The site on this putative RNA-binding protein with an RPS1 domain, from Streptomyces, poses a problem of mixed chemistry. Aromatic and aliphatic side chains lie among histidines, acids and bases, so a binder has to cover greasy surface without stranding the polar groups beside it. Here the binder is a three-helix miniprotein of 65 residues. All structures and shifts in binding are computed, and none has been checked by measurement.

Target sequence: MSEYSWPSENGRRPPTDGAAAWNATVRSLPVGTPVTGAVIGRQPFGAFLSVDGHPEAMGLARIDRMPRCLELPPVGRLVTGEVVWHAEHHHQVGIELREWAEHEDPLPGFAGRVGQVVAGTVTKIASIGCFVRIADCVEGLVPVGGGVADMADAVREGQDVSVRIVAVEVDAGRVHLSLEDICPAGS

Starting binder: GEEEQEKIKSYALNFPEYYAQNGMSRKEIRKIFYRMLFQFKEALSLPMFKKIEKEFEEKLDRIFQ

Co-folded model of the target and the binder:
């Protein structure tokens, strides 16, 4: 697990909090502006970025914009991206990393497939349930009790399975799966 | 262990106000919450996971009341 830190812990001062300085930042970095920079902090919600040519600006690349198969970049990583929003309260420039934008996200497409049985591979068995990869960068959860009484006894990591798509929460990035309706009756 | 689960709980529950102050909606905050929480799926017991979910929704209700 990579370490979390704030920009100040890596020698970076917070964004300028004056309205005039912020307005200048917004004018120089409108939505759509390509940027380069480096990761200067990491938190559970995103990566903080320096913005080359704009020493007073602080970027934020939010984890909810990151493809599910990637991890937040480590402090010091050089990055490229595009300005996608302005956080008026914290005076932060929202940045979508180019690496992230180049991934197609197949998860929304599954919303039209609720009820279907699809092929998947068990990626992890955890106390909360069984995680199953059903497409590149798409992993859903069969919760405890979702078709098998004991996941550890019924499935193994790496096992190919058939799962039913129960629900897709596109905004939350969650796919709910079940083994219940496709398991053989009884033993 | 329990110490690691408490650290994960802290990560999950200490920032919803920060997200809301950045103008994020309840839906966006939930997306971040689950994206972060599932990074630690191997370390959480089912009781702790459900406790974190419950406390998270209670916090969102207070923020967005």
């Amino acid at each position: 697990m990579s370490e979390y830190s704030w920009p100040s812990e890596n020698g970076r001062r917070p964004p300028t909090d004056g309205a005039a300085a912020w307005n200048a930042t917004v004018r120089s970095l409108p939505v759509g502006t390509p940027v380069t920079g480096a990761v200067i902090g990491r938190q559970p919600f995103g990566a903080f970025l320096s913005v080359d040519g704009h020493p007073e600006a602080m970027g934020l690349a939010r984890i909810d914009r990151m493809p599910r198969c990637l991890e937040l970049p480590p402090v010091g990583r050089l990055v490229t991206g595009e300005v996608v929003w302005h956080a008026e309260h914290h005076h932060q420039v929202g940045i979508e990393l180019r690496e992230w934008a180049e991934h197609e996200d197949p998860l929304p497409g599954f919303a039209g497939r609720v009820g279907q049985v699809v092929a998947g591979t068990v990626t992890k068995i955890a106390s909360i349930g069984c995680f199953v990869r059903i497409a590149d960068c798409v992993e859903g959860l069969v919760p405890v009790g979702g078709g098998v009484a004991d996941m550890a006894d019924a499935v193994r990591e790496g096992q190919d399975v058939s799962v039913r798509i129960v629900a897709v929460e596109v905004d939350a990035g969650r796919v709910h799966l079940s083994l219940e309706d496709i398991c053989p009756a009884g033993s | 262990g329990e110490e690691e689960q408490e650290k994960i709980k802290s990560y999950a529950l200490n920032f919803p106000e920060y997200y809301a102050q950045n103008g994020m909606s309840r839906k966006e905050i939930r997306k971040i919450f689950y994206r972060m929480l599932f990074q630690f799926k191997e370390a959480l017991s089912l009781p702790m996971f459900k406790k974190i979910e419950k406390e998270f929704e209670e916090k969102l209700d207070r923020i967005f009341q």

The starting binder is our working design, and the first variant is Y18→F + R35→E. On helix 1, Y18 lies against target F45 and H90 and hydrogen-bonds to Q92. On helix 2, R35 touches target I63 and R68 and hydrogen-bonds to the backbone of I63, M66 and P67. This variant is predicted to bind far worse. It cannot be placed reliably on the target, so there are no new contacts to read. Glutamate cannot donate arginine's hydrogen bonds, but this pair alone does not tell us which change is responsible.

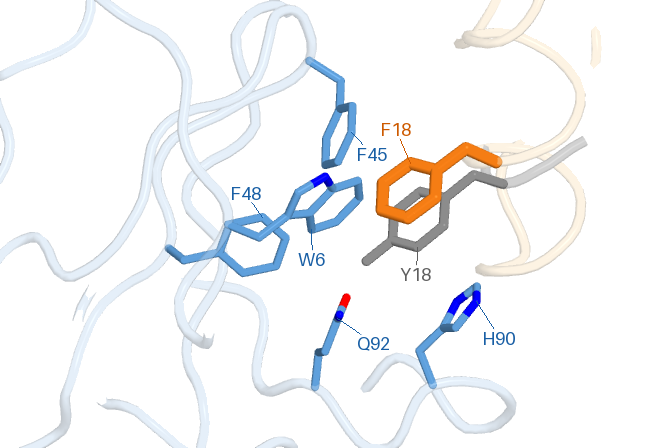
Y18→F, overlaid on the earlier pose near target F45, H90 and Q92, with the old side chain gray, the new one orange and target residues blue. The close-ups each come from a single predicted structure, whose polar contacts are dashed; the description keeps to bonds found in a majority of the models.

L44→S alters a binder loop residue whose backbone hydrogen-bonds to target S127. The computed effect on binding is neutral. S44 has no lasting contact and the pose shifts, with binder K27 losing target D171 while binder Y34 and F38 find new partners. These exchanges may offset one another. Leucine stays.

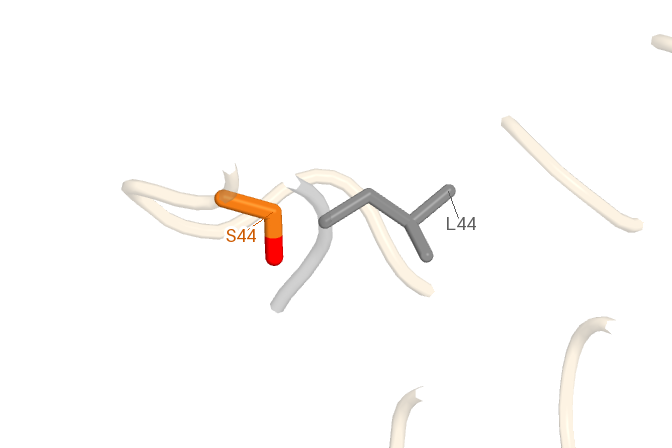
L44→S, with the old binder overlaid on the new pose and no target residue near enough to draw.

In E42→Y + F49→R, the helix 2 glutamate starts out salt-bridged to target K124, and the helix 3 phenylalanine rests on target I128. Predicted binding is improved relative to the working design, and both changes are carried forward. Y42 lies against target K124, F131 and E139 and hydrogen-bonds to E139, while R49 meets target R174 despite their like charges. Tyrosine plausibly suits a patch offering both a ring and a carboxylate, though the gain belongs to the pair.

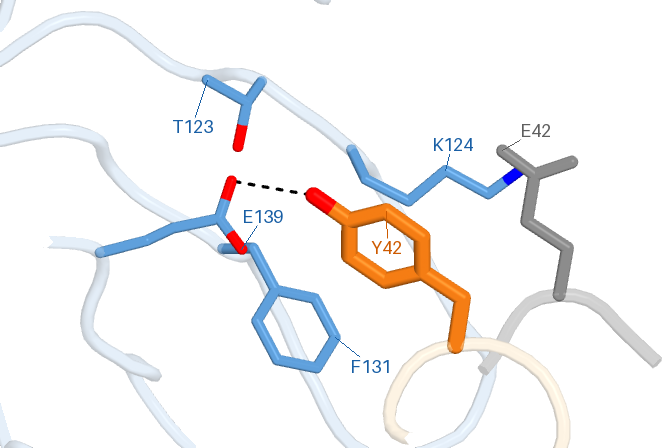
E42→Y beside target T123, K124, F131 and E139.

K41→V replaces a helix 2 lysine that touches target F131 and forms a salt bridge with E139. The prediction is an impairment. Valine still reaches F131 but offers nothing to the acid, so the lost charge pair is the likely cost.

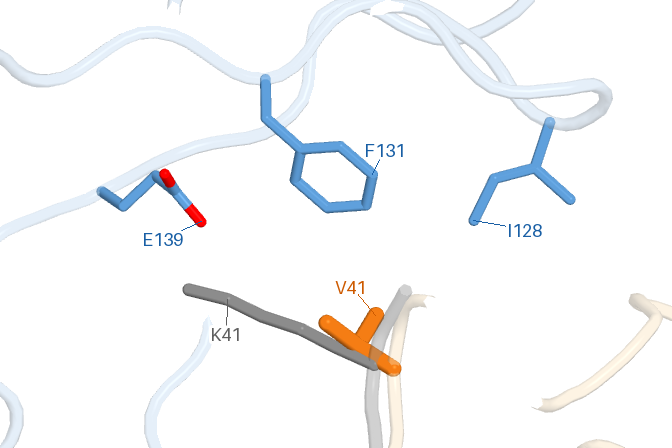
K41→V with target I128, F131 and E139.

F15→K + Y18→W + Y34→D changes three binder aromatics. On helix 1, F15 only grazes target F45, while Y18 contacts target F45, H90 and Q92; on helix 2, Y34 sits on target D171 and A172. The variant is expected to bind about equally well and is not kept. K15 brushes target W6, W18 lies against target H90 and Q92, and D34 has no regular partner. Positions 15 and 34 seem tolerant, unless gains and losses are cancelling.

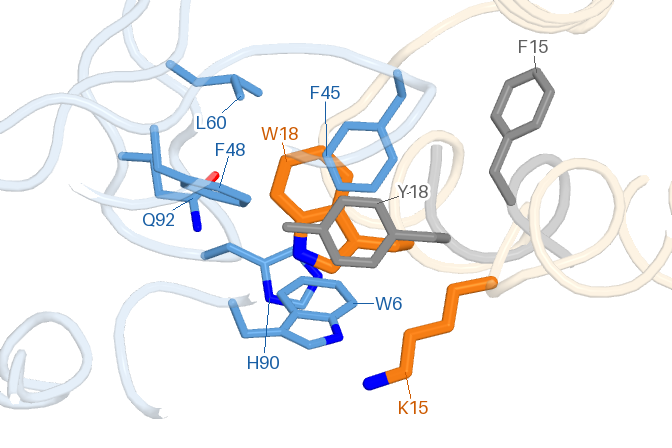
Y18→W and F15→K near target W6, F45, H90 and Q92.

Y18→S removes the ring that covers target F45 and H90 and holds a hydroxyl out to Q92. The computed call is unfavorable. Serine makes only glancing contact with H90, which suggests that this position needs a larger side chain to span the gap.

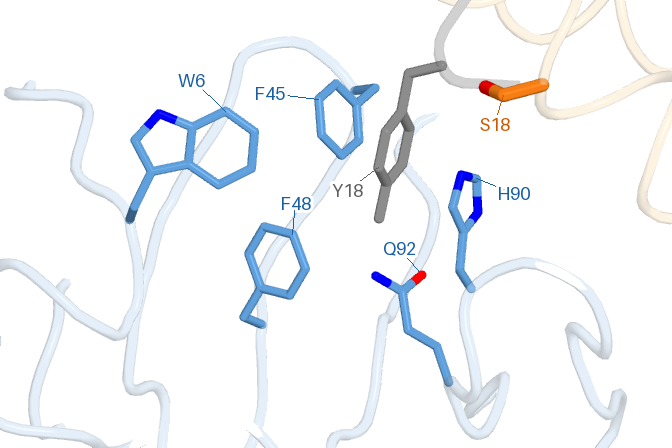
Y18→S near target F45, H90 and Q92.

I32→E puts a carboxylate on helix 2 where isoleucine nestles against target F45, R62 and D64. Modelled binding is greatly weakened relative to the working design, and no trustworthy arrangement of the complex emerges. Probably the charge would be partly buried beside a phenyl ring and an aspartate, at a cost that the nearby arginine cannot repay.

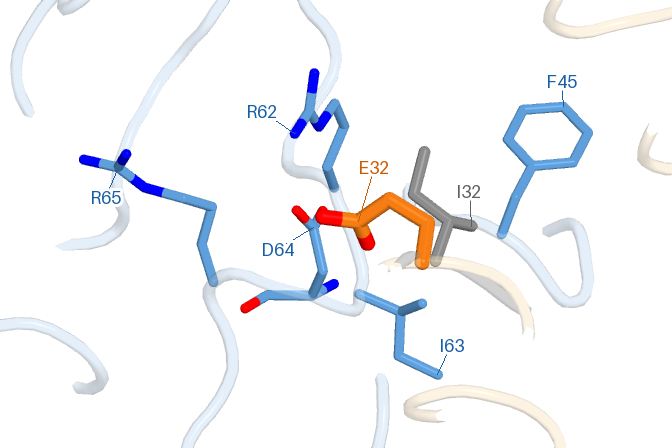
I32→E, overlaid on the earlier pose among target F45, R62, I63 and D64.

Q21→L + F38→D + Q39→H spans two helices. The backbone of Q21, on helix 1, hydrogen-bonds to target H89. On helix 2, F38 leans on target R68 and G173, and Q39 on target I63. The prediction is a loss of binding. L21 falls out of contact, D38 forms salt bridges with target R68 and R174, and H39 keeps I63 and adds a hydrogen bond to target E71. The new polar contacts may not make up for the lost ring, but the three changes cannot be separated.

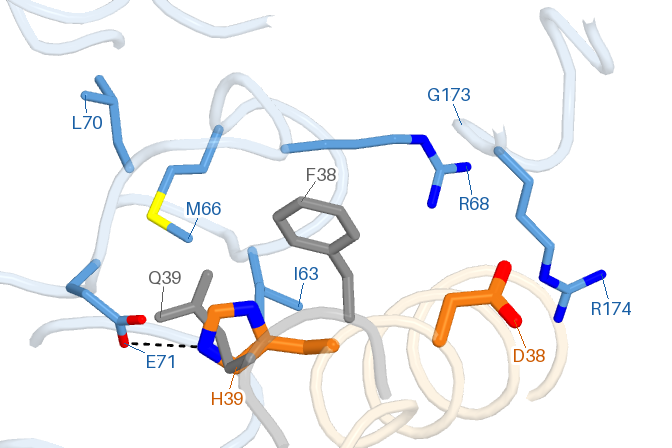
Q39→H and F38→D with target I63, R68, E71 and R174.

N22→D turns an amide into an acid at the end of helix 1, where asparagine touches target H89 and H90 and hydrogen-bonds to H90. The variant is predicted to bind better and becomes the working design. D22 retains those contacts, reaches target W85 and A87, and hydrogen-bonds to the backbone of H89 and H90. A carboxylate is a strong acceptor for backbone NH groups, which likely explains its fit to this loop.

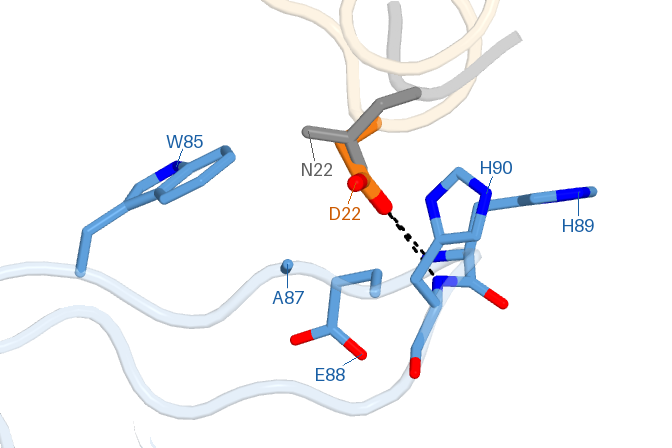
N22→D beside target W85, A87, H89 and H90.

F40→E + Y42→R exchanges two helix 2 rings for charges. F40 rests on target Y4, and Y42 on target K124, F131 and E139. The computed effect is strongly unfavorable. E40 hydrogen-bonds to Y4 and R42 pairs with E139, but the packing of both rings is gone. Exposed polar bonds compete with water and are probably poor compensation, though either change could dominate.

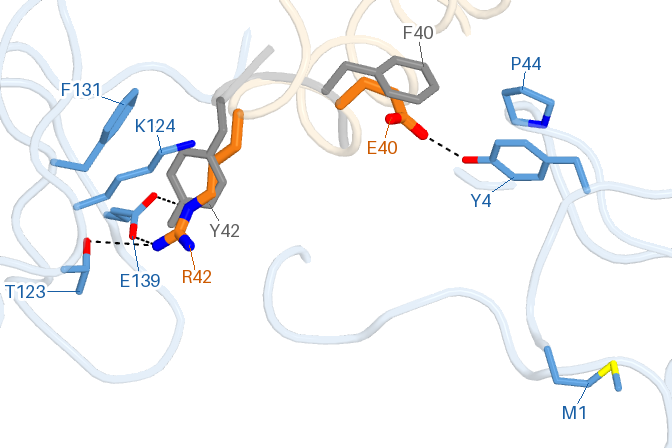
Y42→R and F40→E with target Y4, K124, F131 and E139.

In Y11→A + L46→F + E53→D, the helix 1 tyrosine initially covers target M1, Y4 and P44. On helix 3, L46 skims target I128 and E53 forms a salt bridge with target R174. Predicted binding is weakened relative to the working design. A11 retains only P44, F46 settles against I128, and the shorter D53 loses its partner. Either shortening, or both, could outweigh the fuller contact at position 46.

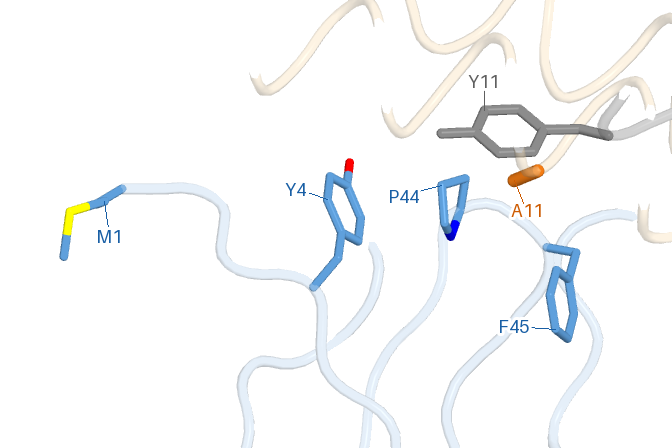
Y11→A near target M1, Y4, P44 and F45.

Y18→F now comes alone, at a point where the tyrosine touches target H90 and hydrogen-bonds to Q92. The prediction is a wash, and tyrosine stays. F18 lies against both residues and hydrogen-bonds to H90 through its backbone, so the ring seems to matter more than the hydroxyl. That points to R35→E as the likelier problem in the first variant, although the background has since changed.

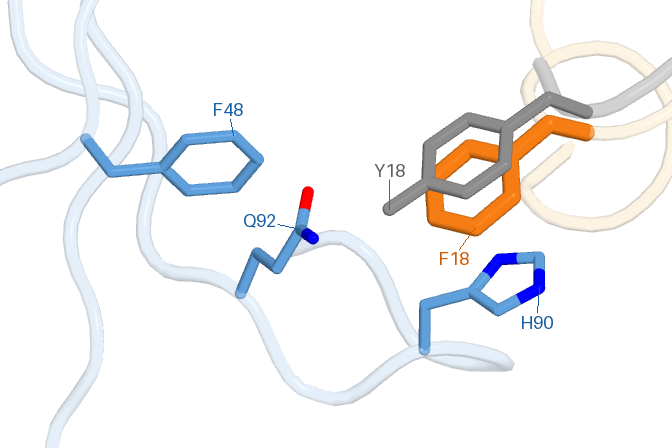
Y18→F with target F48, H90 and Q92.

Y42→F removes the hydroxyl that bonds to target E139 from a ring lying on K124 and F131. This variant is expected to bind worse. F42 keeps K124 and F131 but loses all contact with E139, so here the hydroxyl appears to earn its place.

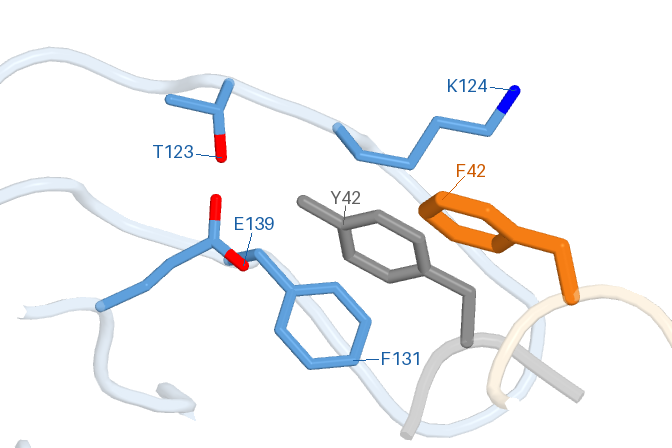
Y42→F beside target K124, F131 and E139.

M36→F puts a ring in place of a flexible helix 2 side chain that lies over target P44 and F45. The modelled call is unfavorable. F36 keeps P44 but trades F45 for target Y4, while binder F40 loses Y4 and binder Q39 loses target I63. The rigid ring probably crowds its neighbors.

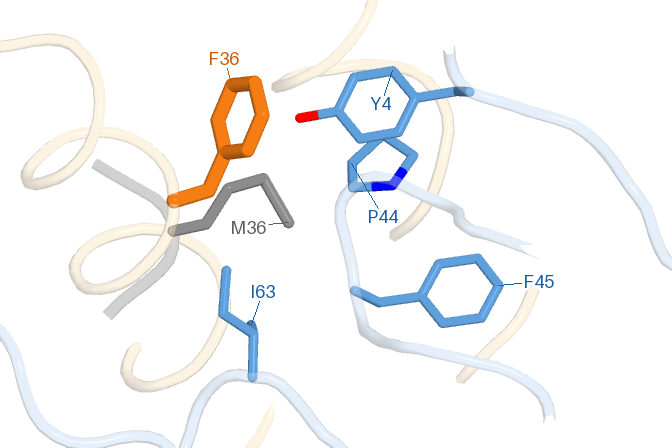
M36→F among target Y4, P44, F45 and I63.

R35→F + L44→M revisits two binder positions. R35 now runs along target I63, D64 and R68, hydrogen-bonding to the backbone of D64 and M66, and L44 just reaches target I128. Predicted binding is essentially unchanged, so the working design stands. F35 touches the same three residues without hydrogen bonds, and M44 grazes target I128 and R174. Relief from repulsion by R68 may balance the lost bonds; either way, arginine does not look indispensable.

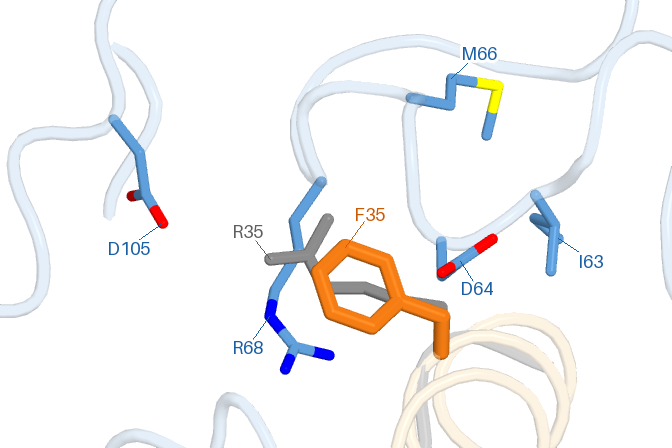
R35→F with target I63, D64, M66 and R68.

Y19→F takes the hydroxyl off a helix 1 ring set against target F45 and L60. The prediction is a large improvement, and the change is carried forward. F19 keeps both contacts and adds target R62. The tyrosine showed no hydrogen bond to the target, so its hydroxyl may have been shedding water for nothing in return. The contacts alone hardly explain a gain this large.

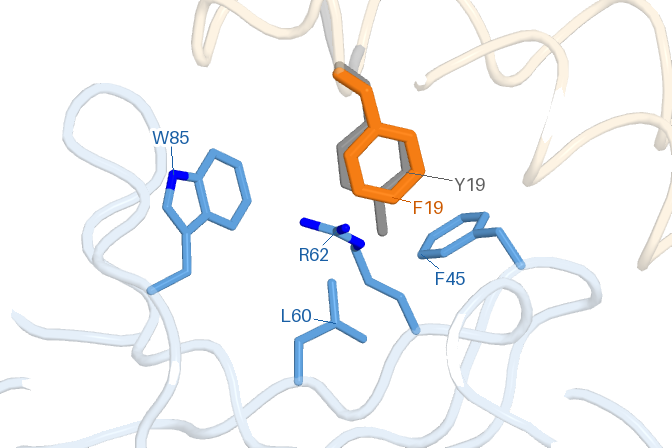
Y19→F among target F45, L60, R62 and W85.

M24→L + M36→I + K41→R preserves the character of each side chain. M24, in a binder loop, touches target R62 and W85; M36 covers target P44 and F45; and K41 meets target F131 and E139. The variant is predicted to bind better, and all three changes are kept. L24 retains only W85, I36 holds P44 and F45, and R41 preserves both the F131 contact and the E139 salt bridge. Branched side chains may lose less freedom on binding than methionine, but the contacts reveal no clear cause and no one change can take the credit.

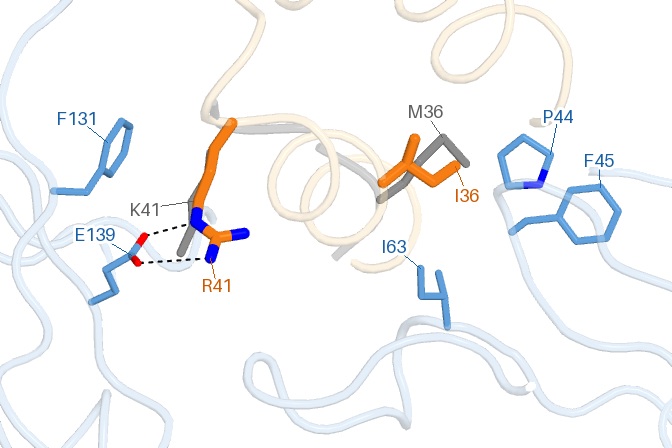
M36→I and K41→R with target P44, F45, F131 and E139.

F40→Y adds a hydroxyl to the binder ring resting on target Y4. The computed effect is neutral, and phenylalanine stays. Y40 hydrogen-bonds to target E3 and Y4 in place of the earlier packing, apparently an even trade.

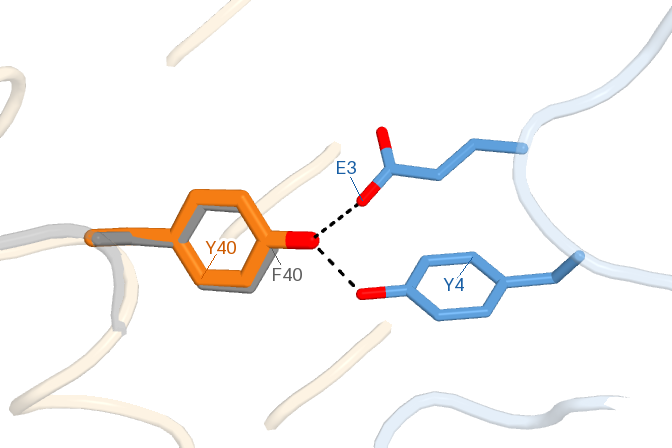
F40→Y beside target E3 and Y4.

The best design overall carries Y19→F + N22→D + M24→L + M36→I + K41→R + E42→Y + F49→R. It is predicted to bind far better than the start, with a confidently modelled interface.

Its sequence: GEEEQEKIKSYALNFPEYFAQDGLSRKEIRKIFYRILFQFRYALSLPMRKKIEKEFEEKLDRIFQ

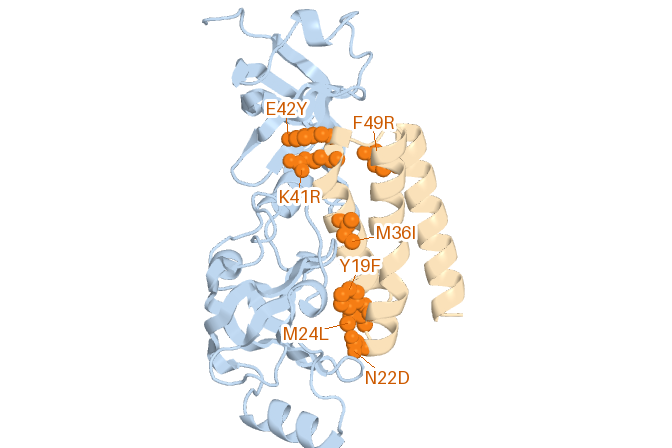
The whole final complex, with the target pale blue, the binder pale orange and side chains that differ from the start as orange spheres.

The predictions favor a binder that covers target P44, F45 and L60 with nonpolar side chains from helices 1 and 2. That means phenylalanine rather than tyrosine at binder position 19, isoleucine at 32, and methionine or isoleucine rather than phenylalanine at 36. Position 18 calls for an aromatic ring against target H90, with the hydroxyl optional.

Around that center, they favor polar groups with specific partners: aspartate at binder position 22 for the backbone of target H89 and H90, and lysine or arginine at 41 together with tyrosine at 42 for target F131 and E139. Binder position 35 appears to accept arginine or phenylalanine, both large enough to lie along target I63, D64 and R68. The binder's rings at 11, 38 and 40 look worth keeping, and its L24 and R49 accompany predicted gains, but that evidence comes from combined changes.

They argue against an acid at binder position 32 and probably at 35, against a small side chain at 18, and against giving up aromatic packing just to make a salt bridge. A tyrosine hydroxyl has to be judged by its surroundings: in these models it helps at 42, makes little difference at 18 and is costly at 19.